# Editing a minibinder against an NTF2 domain-containing protein

The target is a eukaryotic NTF2 domain-containing protein.

Target sequence: MEEQVEMVGRAFVDHYYHLFDNDRAALSSLYQPTSILTFEGQKIVGVDDISSKLHQLPFDQSKHLISTIDSQPSSSSGGIMVFVSGSLQLPGEEHQLRFSQMFHLIPTPQGSFFVQNDIFRFNYG

Starting minibinder: SPASEDLKSQLRYMLRVLKKIWLADGSLEDRVAHVREHADAMMRRYRVTPEEFERILNEVIAEN

Computed backbone of the complex, before any changes:
């Protein structure tokens, strides 16, 4: 059980950041109408608004460099909480931006997962 | 010192990224006010005085 949770969490994280860095429009497929994104303190609800927020971020040609991934089963049936730490690298910039991100993943009937909750923070303190 | 200038360079970069995000969501003035009220973490991380922090923030806000 714990091994499956870790495998799903890692696979999700690899998939999420691959899409973010290479095909940001496709991220909308990971959210549902009940999904909530909190990005640097701004709360955003629903697929269209979350997709719009992610598109307007100034992260063109970004690369997410993942340092750690922690996954736990949540109290909901089949849910997985995933906590990520890493660095965001933008082209031509010498410095990297440290970040943390939490995903709460809920199983879909198709055997996949969607993001119910998503919290992103740059780590500046 | 070279180390101090590197930390100031990192702070400027972080603030430039945040400014772009705040402009895109139309919340610049409110977010800048919040950063000023809660700047202790940034000042500790980047080892800047309050005077240095305010100068750097104002310079970043003034950039095109």
């Amino acid at each position: 059980m714990e091994e499956q949770v870790e495998m799903v969490g890692r696979a999700f994280v690899d998939h999420y950041y691959h899409l973010f860095d290479n095909d940001r429009a496709a991220l909308s497929s990971l959210y549902q109408p009940t999904s909530i994104l909190t990005f640097e303190g701004q709360k955003i609800v629903g697929v269209d608004d979350i997709s719009s927020k992610l598109h307007q971020l100034p992260f063109d040609q970004s690369k997410h460099l993942i340092s750690t991934i922690d996954s736990q089963p949540s109290s909901s049936s089949g849910g997985i909480m995933v906590f990520v730490s890493g660095s965001l690298q933008l082209p031509g910039e010498e410095h990297q931006l440290r970040f943390s991100q939490m995903f709460h993943l809920i199983p879909t009937p198709q055997g996949s997962f969607f993001v119910q909750n998503d919290i992103f923070r740059f780590n500046y303190g | 010192s070279p180390a101090s200038e590197d930390l100031k360079s990192q702070l400027r970069y972080m603030l430039r990224v945040l400014k772009k995000i705040w402009l895109a969501d139309g919340s610049l003035e409110d977010r800048v006010a919040h950063v000023r009220e809660h700047a202790d973490a940034m000042m500790r991380r980047y080892r800047v005085t309050p005077e240095e922090f305010e100068r750097i923030l104002n310079e970043v806000i003034a950039e095109n």

All structures and binding effects described here come from a predictive model, not from experiments at the bench.

## Mutant 1: Ala24Asn

The binder's Ala24, in the loop between its two helices, rests against target Gln56. Changing it to asparagine is predicted to stabilize the complex.

Asn24 hydrogen bonds to the backbone of target Gln56, which a methyl side chain cannot do. That probably helps anchor the loop, though other contacts shift too, including a new hydrogen bond from binder His34 to target Arg121. This mutant becomes the parent, the design on which further edits are made.

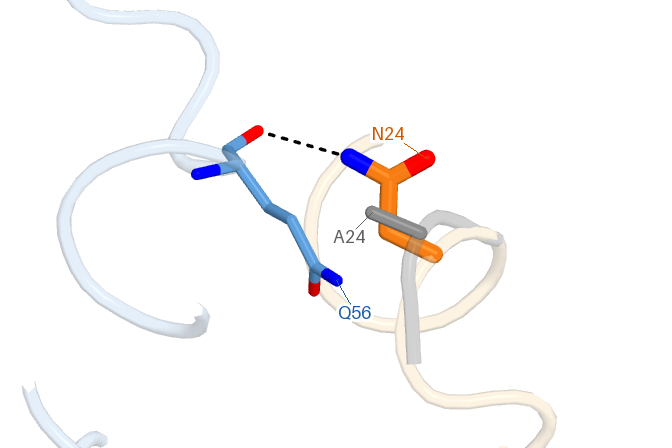
Ala24Asn beside target Gln56, with the old side chain in gray, the new one in orange and the target in blue. The close-ups each come from a single predicted structure, whose polar contacts are dashed; the discussion ignores those that don't recur across predictions.

## Mutant 2: Asp6Asn, Tyr13Arg, Arg31Lys, His38Asn

On the binder's first helix, Asp6 grazes target His95, and Tyr13 lies across target Glu93, His95 and Leu97. On the second, Arg31 just reaches target Glu40, and His38 leans on target Tyr124.

The calculation strongly disfavors the combination and finds no reliable placement for the binder. Removing two interface rings may be responsible, but the edits cannot be separated.

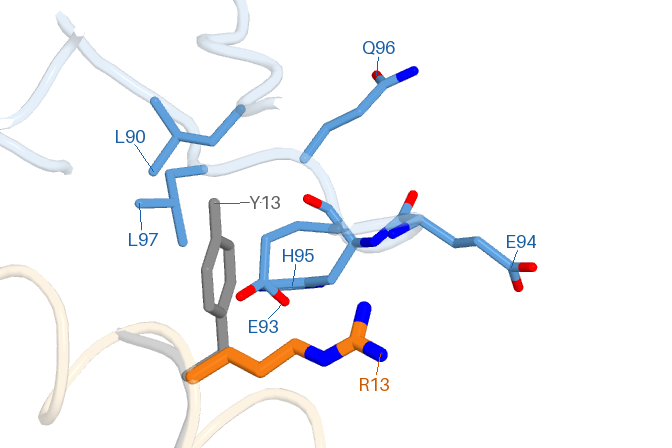
Tyr13Arg near target Glu93, His95 and Leu97.

## Mutant 3: Asp6Tyr, Tyr13His, Arg31Phe, Tyr46Phe

Binder positions 6, 13 and 31 now receive aromatic replacements, as does Tyr46, a second-helix residue that brushes target Tyr124. Predicted affinity decreases.

His13 keeps tyrosine's neighbors and hydrogen bonds to target Glu93, while Tyr6 settles against target His95. Neither phenylalanine finds a lasting partner, and the binder loses hydrogen bonds to target Arg121 and Asn123 while gaining one to Glu40. The losses may outweigh the gains, though no single edit can be blamed.

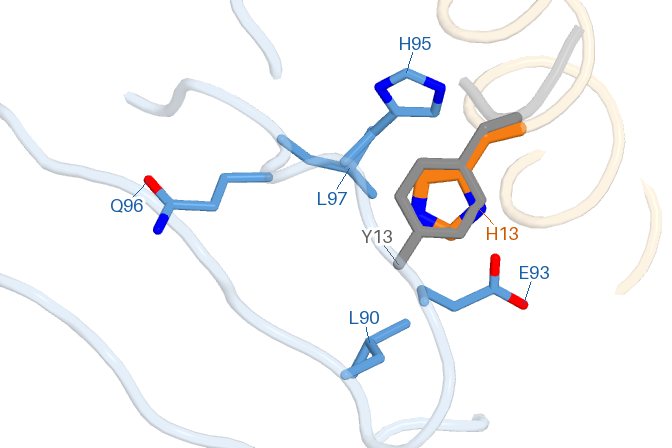
Tyr13His with target Glu93, His95 and Leu97.

## Mutant 4: Arg16Lys

Arg16, on the binder's first helix, has no consistent contact with the target. Swapping it for lysine is predicted to destabilize the complex severely.

No dependable bound arrangement emerges. The positive charge is preserved, and the parent's contacts do not explain the result.

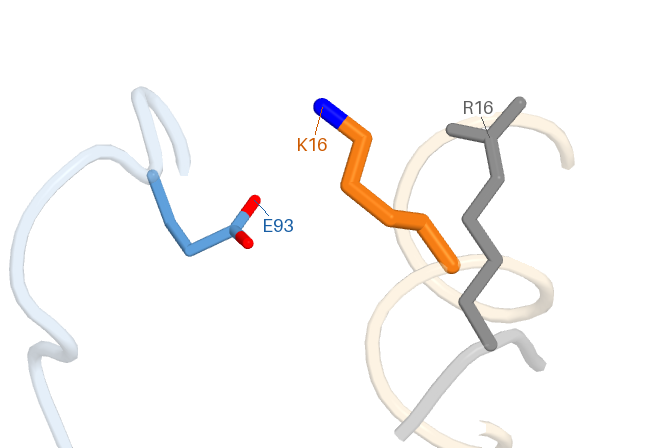
Arg16Lys near target Glu93.

## Mutant 5: Ile21Ala

At the end of the binder's first helix, Ile21 nestles among target Phe39, Pro58, Phe59 and Phe122. With alanine in its place, predicted affinity falls sharply.

The model can no longer dock the binder with confidence. This parent seems to rely on isoleucine to cover that hydrophobic patch.

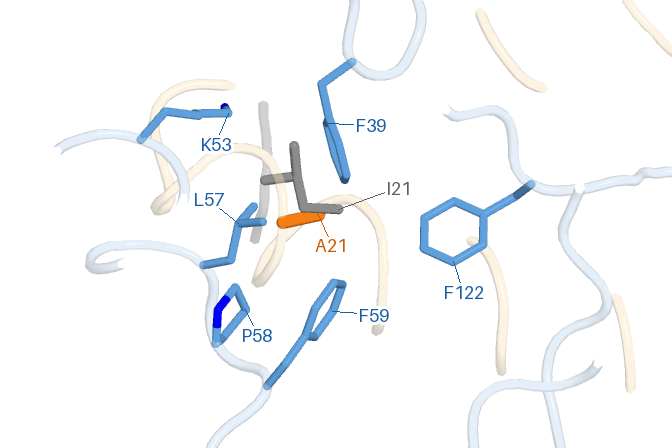
Ile21Ala among target Phe39, Pro58, Phe59 and Phe122.

## Mutant 6: Ser9Ala, Gln10Asp, Tyr13Ser, Tyr46Asn

The binder's Ser9, Gln10 and Tyr13 all meet target His95, with Ser9 supplying a hydrogen bond. Binder Tyr46 lightly touches target Tyr124. Together, these edits are disfavored by the calculation.

Ala9 and Asn46 make no lasting contact, and Asp10 and Ser13 only skim the target around His95. The smaller side chains plausibly leave too much of that surface uncovered.

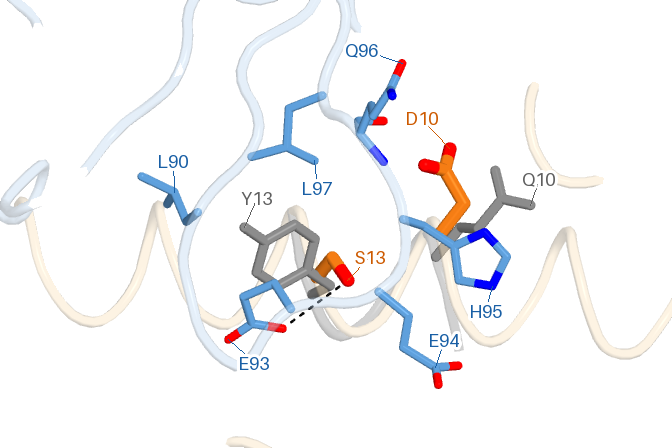
Tyr13Ser and Gln10Asp facing target Glu93, His95 and Leu97.

## Mutant 7: Leu23Ser

Leu23, a binder loop residue with no regular target partner, becomes serine. The edit is predicted to destabilize the complex greatly.

The binder's position becomes uncertain. Leucine might support this parent's loop shape, but the interface contacts offer no explanation.

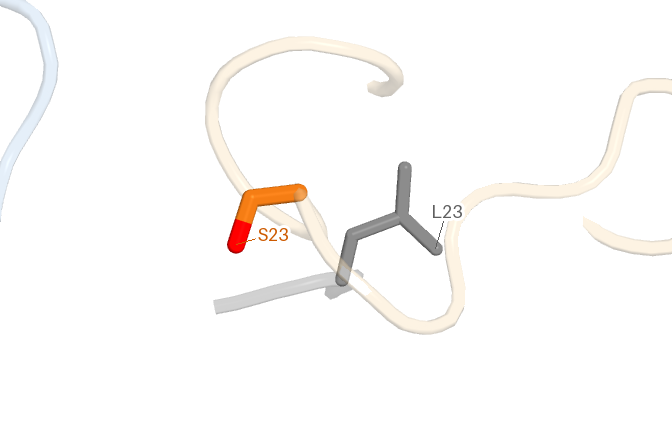
Leu23Ser, with no target residue close enough to draw.

## Mutant 8: Pro2Ala, Gln10His, Tyr13Leu, Trp22Leu

Neither Pro2, at the start of the binder, nor Trp22, in its loop, steadily touches the target. Gln10 sits against target His95, and Tyr13 covers target Glu93, His95 and Leu97. With all four replaced, predicted affinity increases.

His10 stays against target His95 and adds a hydrogen bond to the backbone of target Gln96. Leu13 keeps tyrosine's partners, suggesting that a ring is unnecessary there, and Leu22 grazes target Glu40. Binder Asp6 takes over from Ser9 in hydrogen bonding to target His95, and the backbone of binder Ile21 bonds to target Lys53. The new bonds may explain the gain, but credit belongs to the whole set, which is carried forward in the new parent.

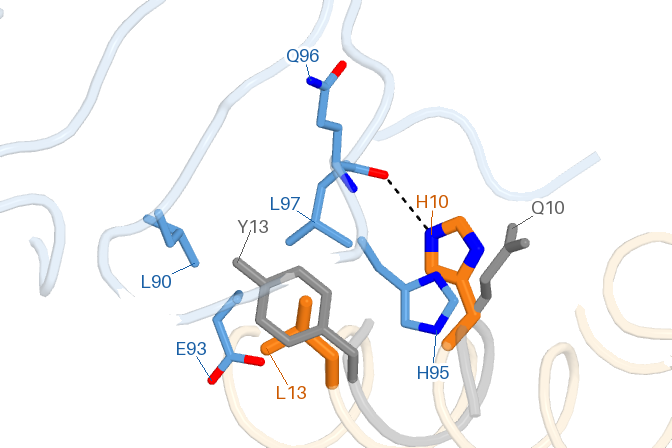
Tyr13Leu and Gln10His beside target Glu93, His95, Gln96 and Leu97.

## Mutant 9: Met14Ile

From the middle of the binder's first helix, Met14 reaches target Leu97, Phe122 and Tyr124. The calculation disfavors isoleucine here.

Ile14 touches the same residues, so the contacts alone do not explain the loss. Flexible methionine may fit between them better than a side chain that branches near the backbone.

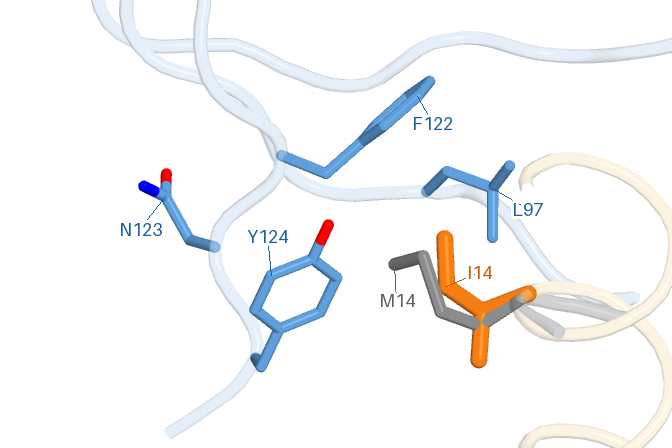
Met14Ile against target Leu97, Phe122 and Tyr124.

## Mutant 10: Leu18Pro

Binder Leu18, which lies against target Glu40 and Tyr124, becomes proline. Predicted affinity drops steeply.

The model finds no convincing docked structure. Proline lacks the backbone NH needed for helical hydrogen bonding, so it probably distorts the first helix, which carries much of the interface.

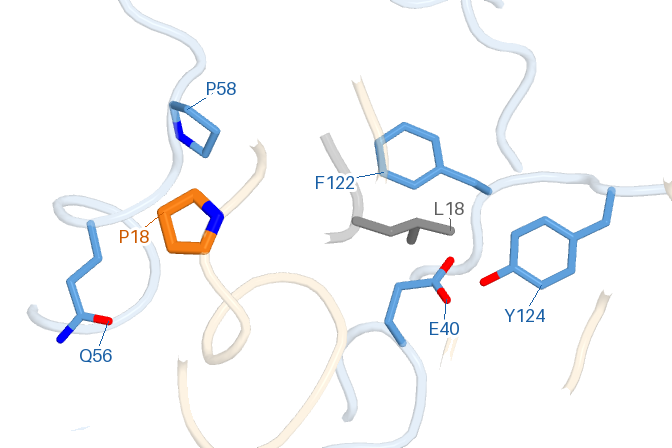
Leu18Pro laid onto the parent's pose, near target Glu40, Phe122 and Tyr124.

## Mutant 11: His10Thr, Met14Val, Ile21Val, Leu23Asn

In the parent, His10 engages target His95 and Gln96, and Met14 meets target Leu97, Phe122 and Tyr124. Ile21 sits among target Phe39, Glu40, Leu57, Pro58 and Phe122, while binder Leu23 has no steady partner. The four edits are heavily disfavored by the calculation.

No trustworthy placement remains. Shrinking three interface side chains at once may remove too much packing, although the loop edit could also contribute.

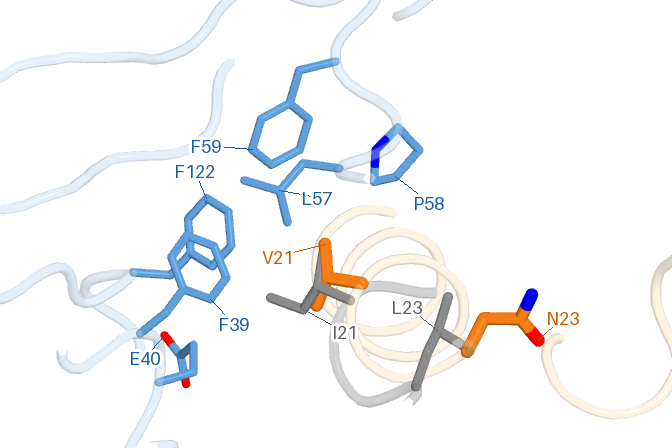
Ile21Val and Leu23Asn, with target Phe39, Leu57, Pro58 and Phe122.

## Mutant 12: Ile21Ala

This edit returns on the parent from mutant 8. Here binder Ile21 contacts the target patch around Phe39, Pro58 and Phe122, and its backbone hydrogen bonds to target Lys53. Alanine is predicted to stabilize the complex.

Ala21 gives up the side-chain packing but keeps the backbone bond. Elsewhere, binder Arg16 forms a salt bridge with target Glu93, binder Val17 reaches target Pro58, and binder His10 meets target Tyr124. Hydrogen bonds to target His95 and Gln96 are lost.

The smaller residue may let the helix settle differently. Since the same edit was very costly in mutant 5, its effect evidently depends on the edits inherited from mutant 8. This is the new parent.

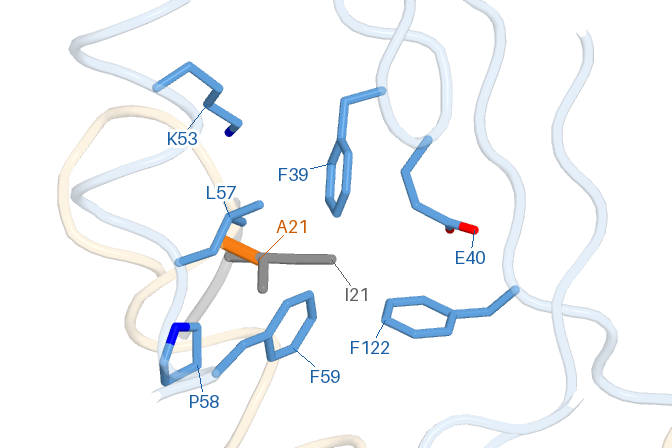
Ile21Ala with target Phe39, Lys53, Pro58 and Phe122.

## Mutant 13: Lys20Arg, Ala21Lys, Leu22Asn, Ala41Asp

Binder Lys20 rests on target Pro58, Ala21 bonds through its backbone to target Lys53, and binder Leu22 brushes that same lysine. On the second helix, Ala41 grazes target Gly125. The combined edits bring a large decrease in predicted affinity.

The binder shifts position. Its Asp41 lies against target Tyr124 and Gly125, but its Arg20 and Lys21 make only glancing contacts, and Asn22 has no steady one. Binder Leu13 also loses its packing against target Glu93 and His95. A long, positive side chain near target Lys53 is one possible cause.

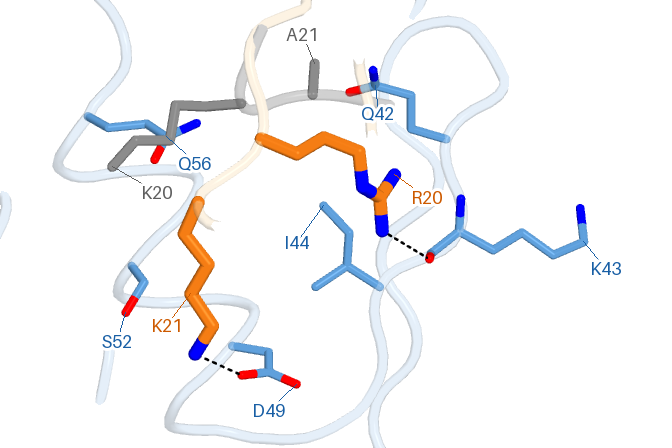
Ala21Lys and Lys20Arg near target Gln42, Ser52 and Gln56, with the old binder laid onto the new pose.

## Mutant 14: Val17Trp

Val17, on the binder's first helix, fits against target Pro58, Phe59 and Phe122. Tryptophan at this position is strongly disfavored by the calculation.

Trp17 keeps target Pro58 and Phe59 but trades Phe122 for Leu90 and Leu97. The binder also loses its salt bridge to target Glu93 and the contact between its His10 and target Tyr124. The bulky ring probably keeps the helix from seating as before.

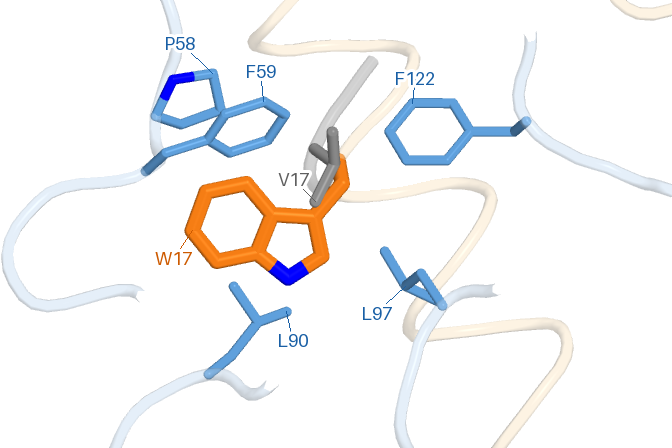
Val17Trp among target Pro58, Phe59, Leu90, Leu97 and Phe122.

## Mutant 15: Leu18Ile

In this parent, Leu18 only skims target Tyr124. Exchanging it for isoleucine is predicted to destabilize the complex.

Ile18 makes the same light contact, but binder Val17 loses its packing against target Pro58. Isoleucine suits helices somewhat less well than leucine, so this may be a milder form of the disturbance suspected with proline.

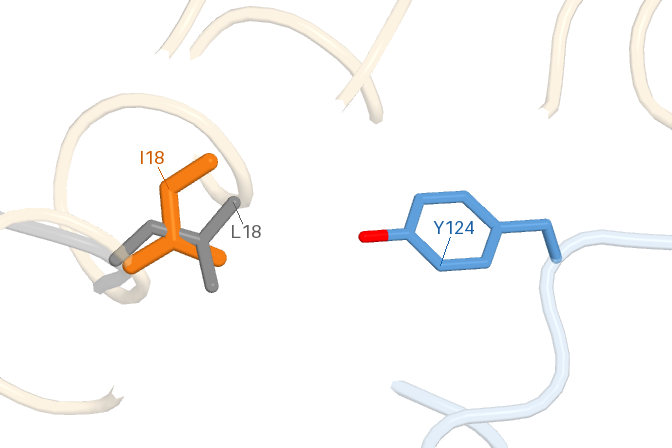
Leu18Ile beside target Tyr124.

## Mutant 16: Leu23Ser

Binder Leu23, which now rests against target Gln42, is again changed to serine. Predicted affinity is essentially unchanged, and the parent is retained.

Ser23 has no lasting target contact, so the packing against Gln42 seems to contribute little. The contrast with mutant 7 again shows an edit's effect depending on the surrounding sequence.

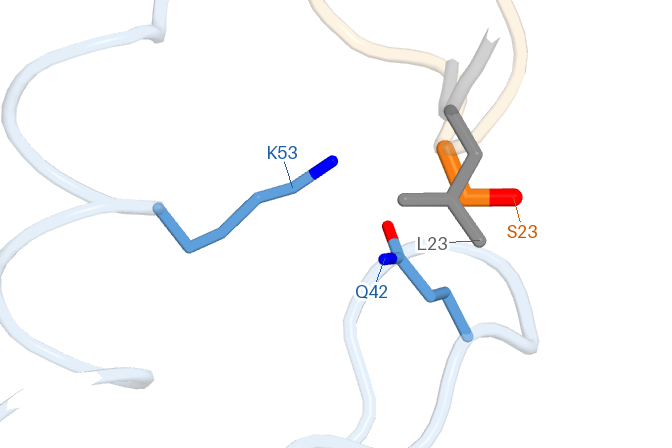
Leu23Ser near target Gln42 and Lys53.

## Mutant 17: His38Trp

His38, on the binder's second helix, leans on target Tyr124. When it is enlarged to tryptophan, predicted affinity decreases.

Trp38 touches both Asn123 and Tyr124 of the target, yet binder Val17 slips off target Pro58. Extra bulk on the second helix may nudge the first out of place.

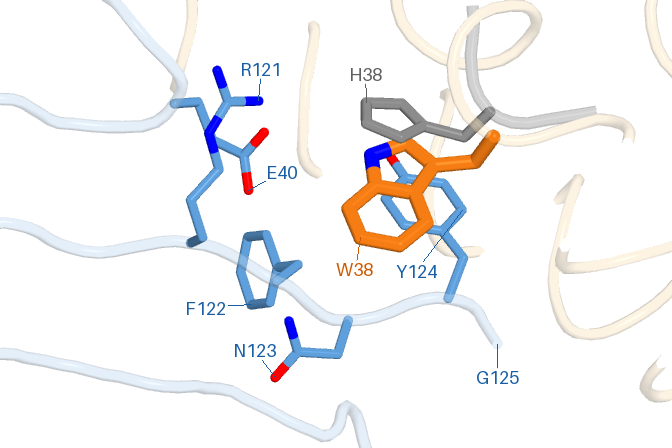
His38Trp alongside target Asn123 and Tyr124.

## Mutant 18: His10Lys

The binder's His10 contacts both His95 and Tyr124 of the target. Replacing it with lysine is predicted to destabilize the complex substantially.

Lys10 keeps only target His95. The salt bridge to target Glu93 and the contact between binder Val17 and target Pro58 disappear, although binder residues 17 and 18 gain other packing. Histidine's compact ring probably spans the two target rings better than a flexible, charged chain can.

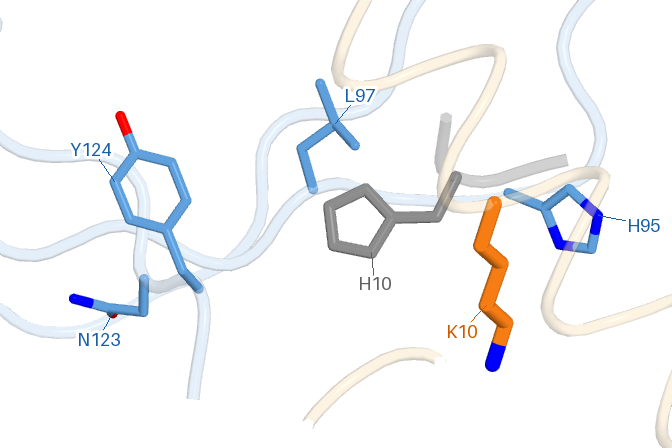
His10Lys with target His95 and Tyr124.

## The resulting design

The best design is mutant 12, which carries Pro2Ala, Gln10His, Tyr13Leu, Ile21Ala, Trp22Leu and Ala24Asn. The calculation strongly favors it over the starting binder and models its interface with confidence.

Final sequence: SAASEDLKSHLRLMLRVLKKALLNDGSLEDRVAHVREHADAMMRRYRVTPEEFERILNEVIAEN

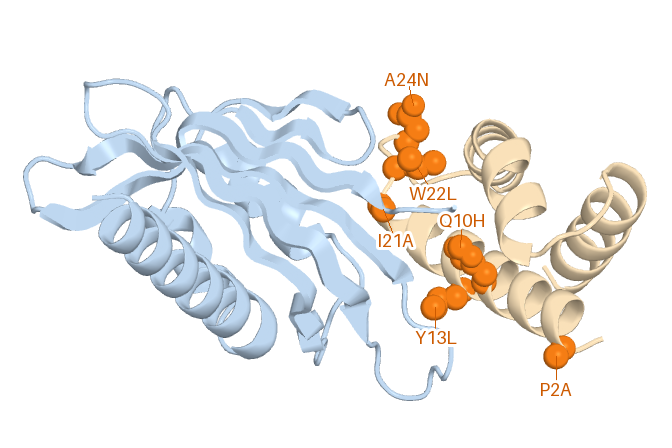
The final complex, with the target in pale blue, the binder in pale orange and side chains that differ from the start as orange spheres.

## What this target wants from a binder

The predictions favor a first helix that lays moderately sized, mostly hydrophobic side chains across the target. Single edits support histidine at binder position 10 against target His95 and Tyr124, methionine at 14 against target Leu97, Phe122 and Tyr124, and compact valine at 17 against target Pro58, Phe59 and Phe122. Leucine at 13 extends this face, though it was never tested alone.

Polar contacts border that surface. Binder Arg16 pairs with target Glu93, the backbone of binder Ala21 bonds to target Lys53, and asparagine is preferred to alanine at loop position 24. From the second helix, His34 hydrogen bonds to target Glu40, while binder His38, Met42 and Arg45 gather around target Tyr124.

The calculations argue against tryptophan at binder positions 17 and 38, isoleucine at 14 and 18, proline at 18, and lysine at 10 and 16. Positions 21 and 23 depend on context: alanine is favored at 21, and serine tolerated at 23, only in the later parents tested.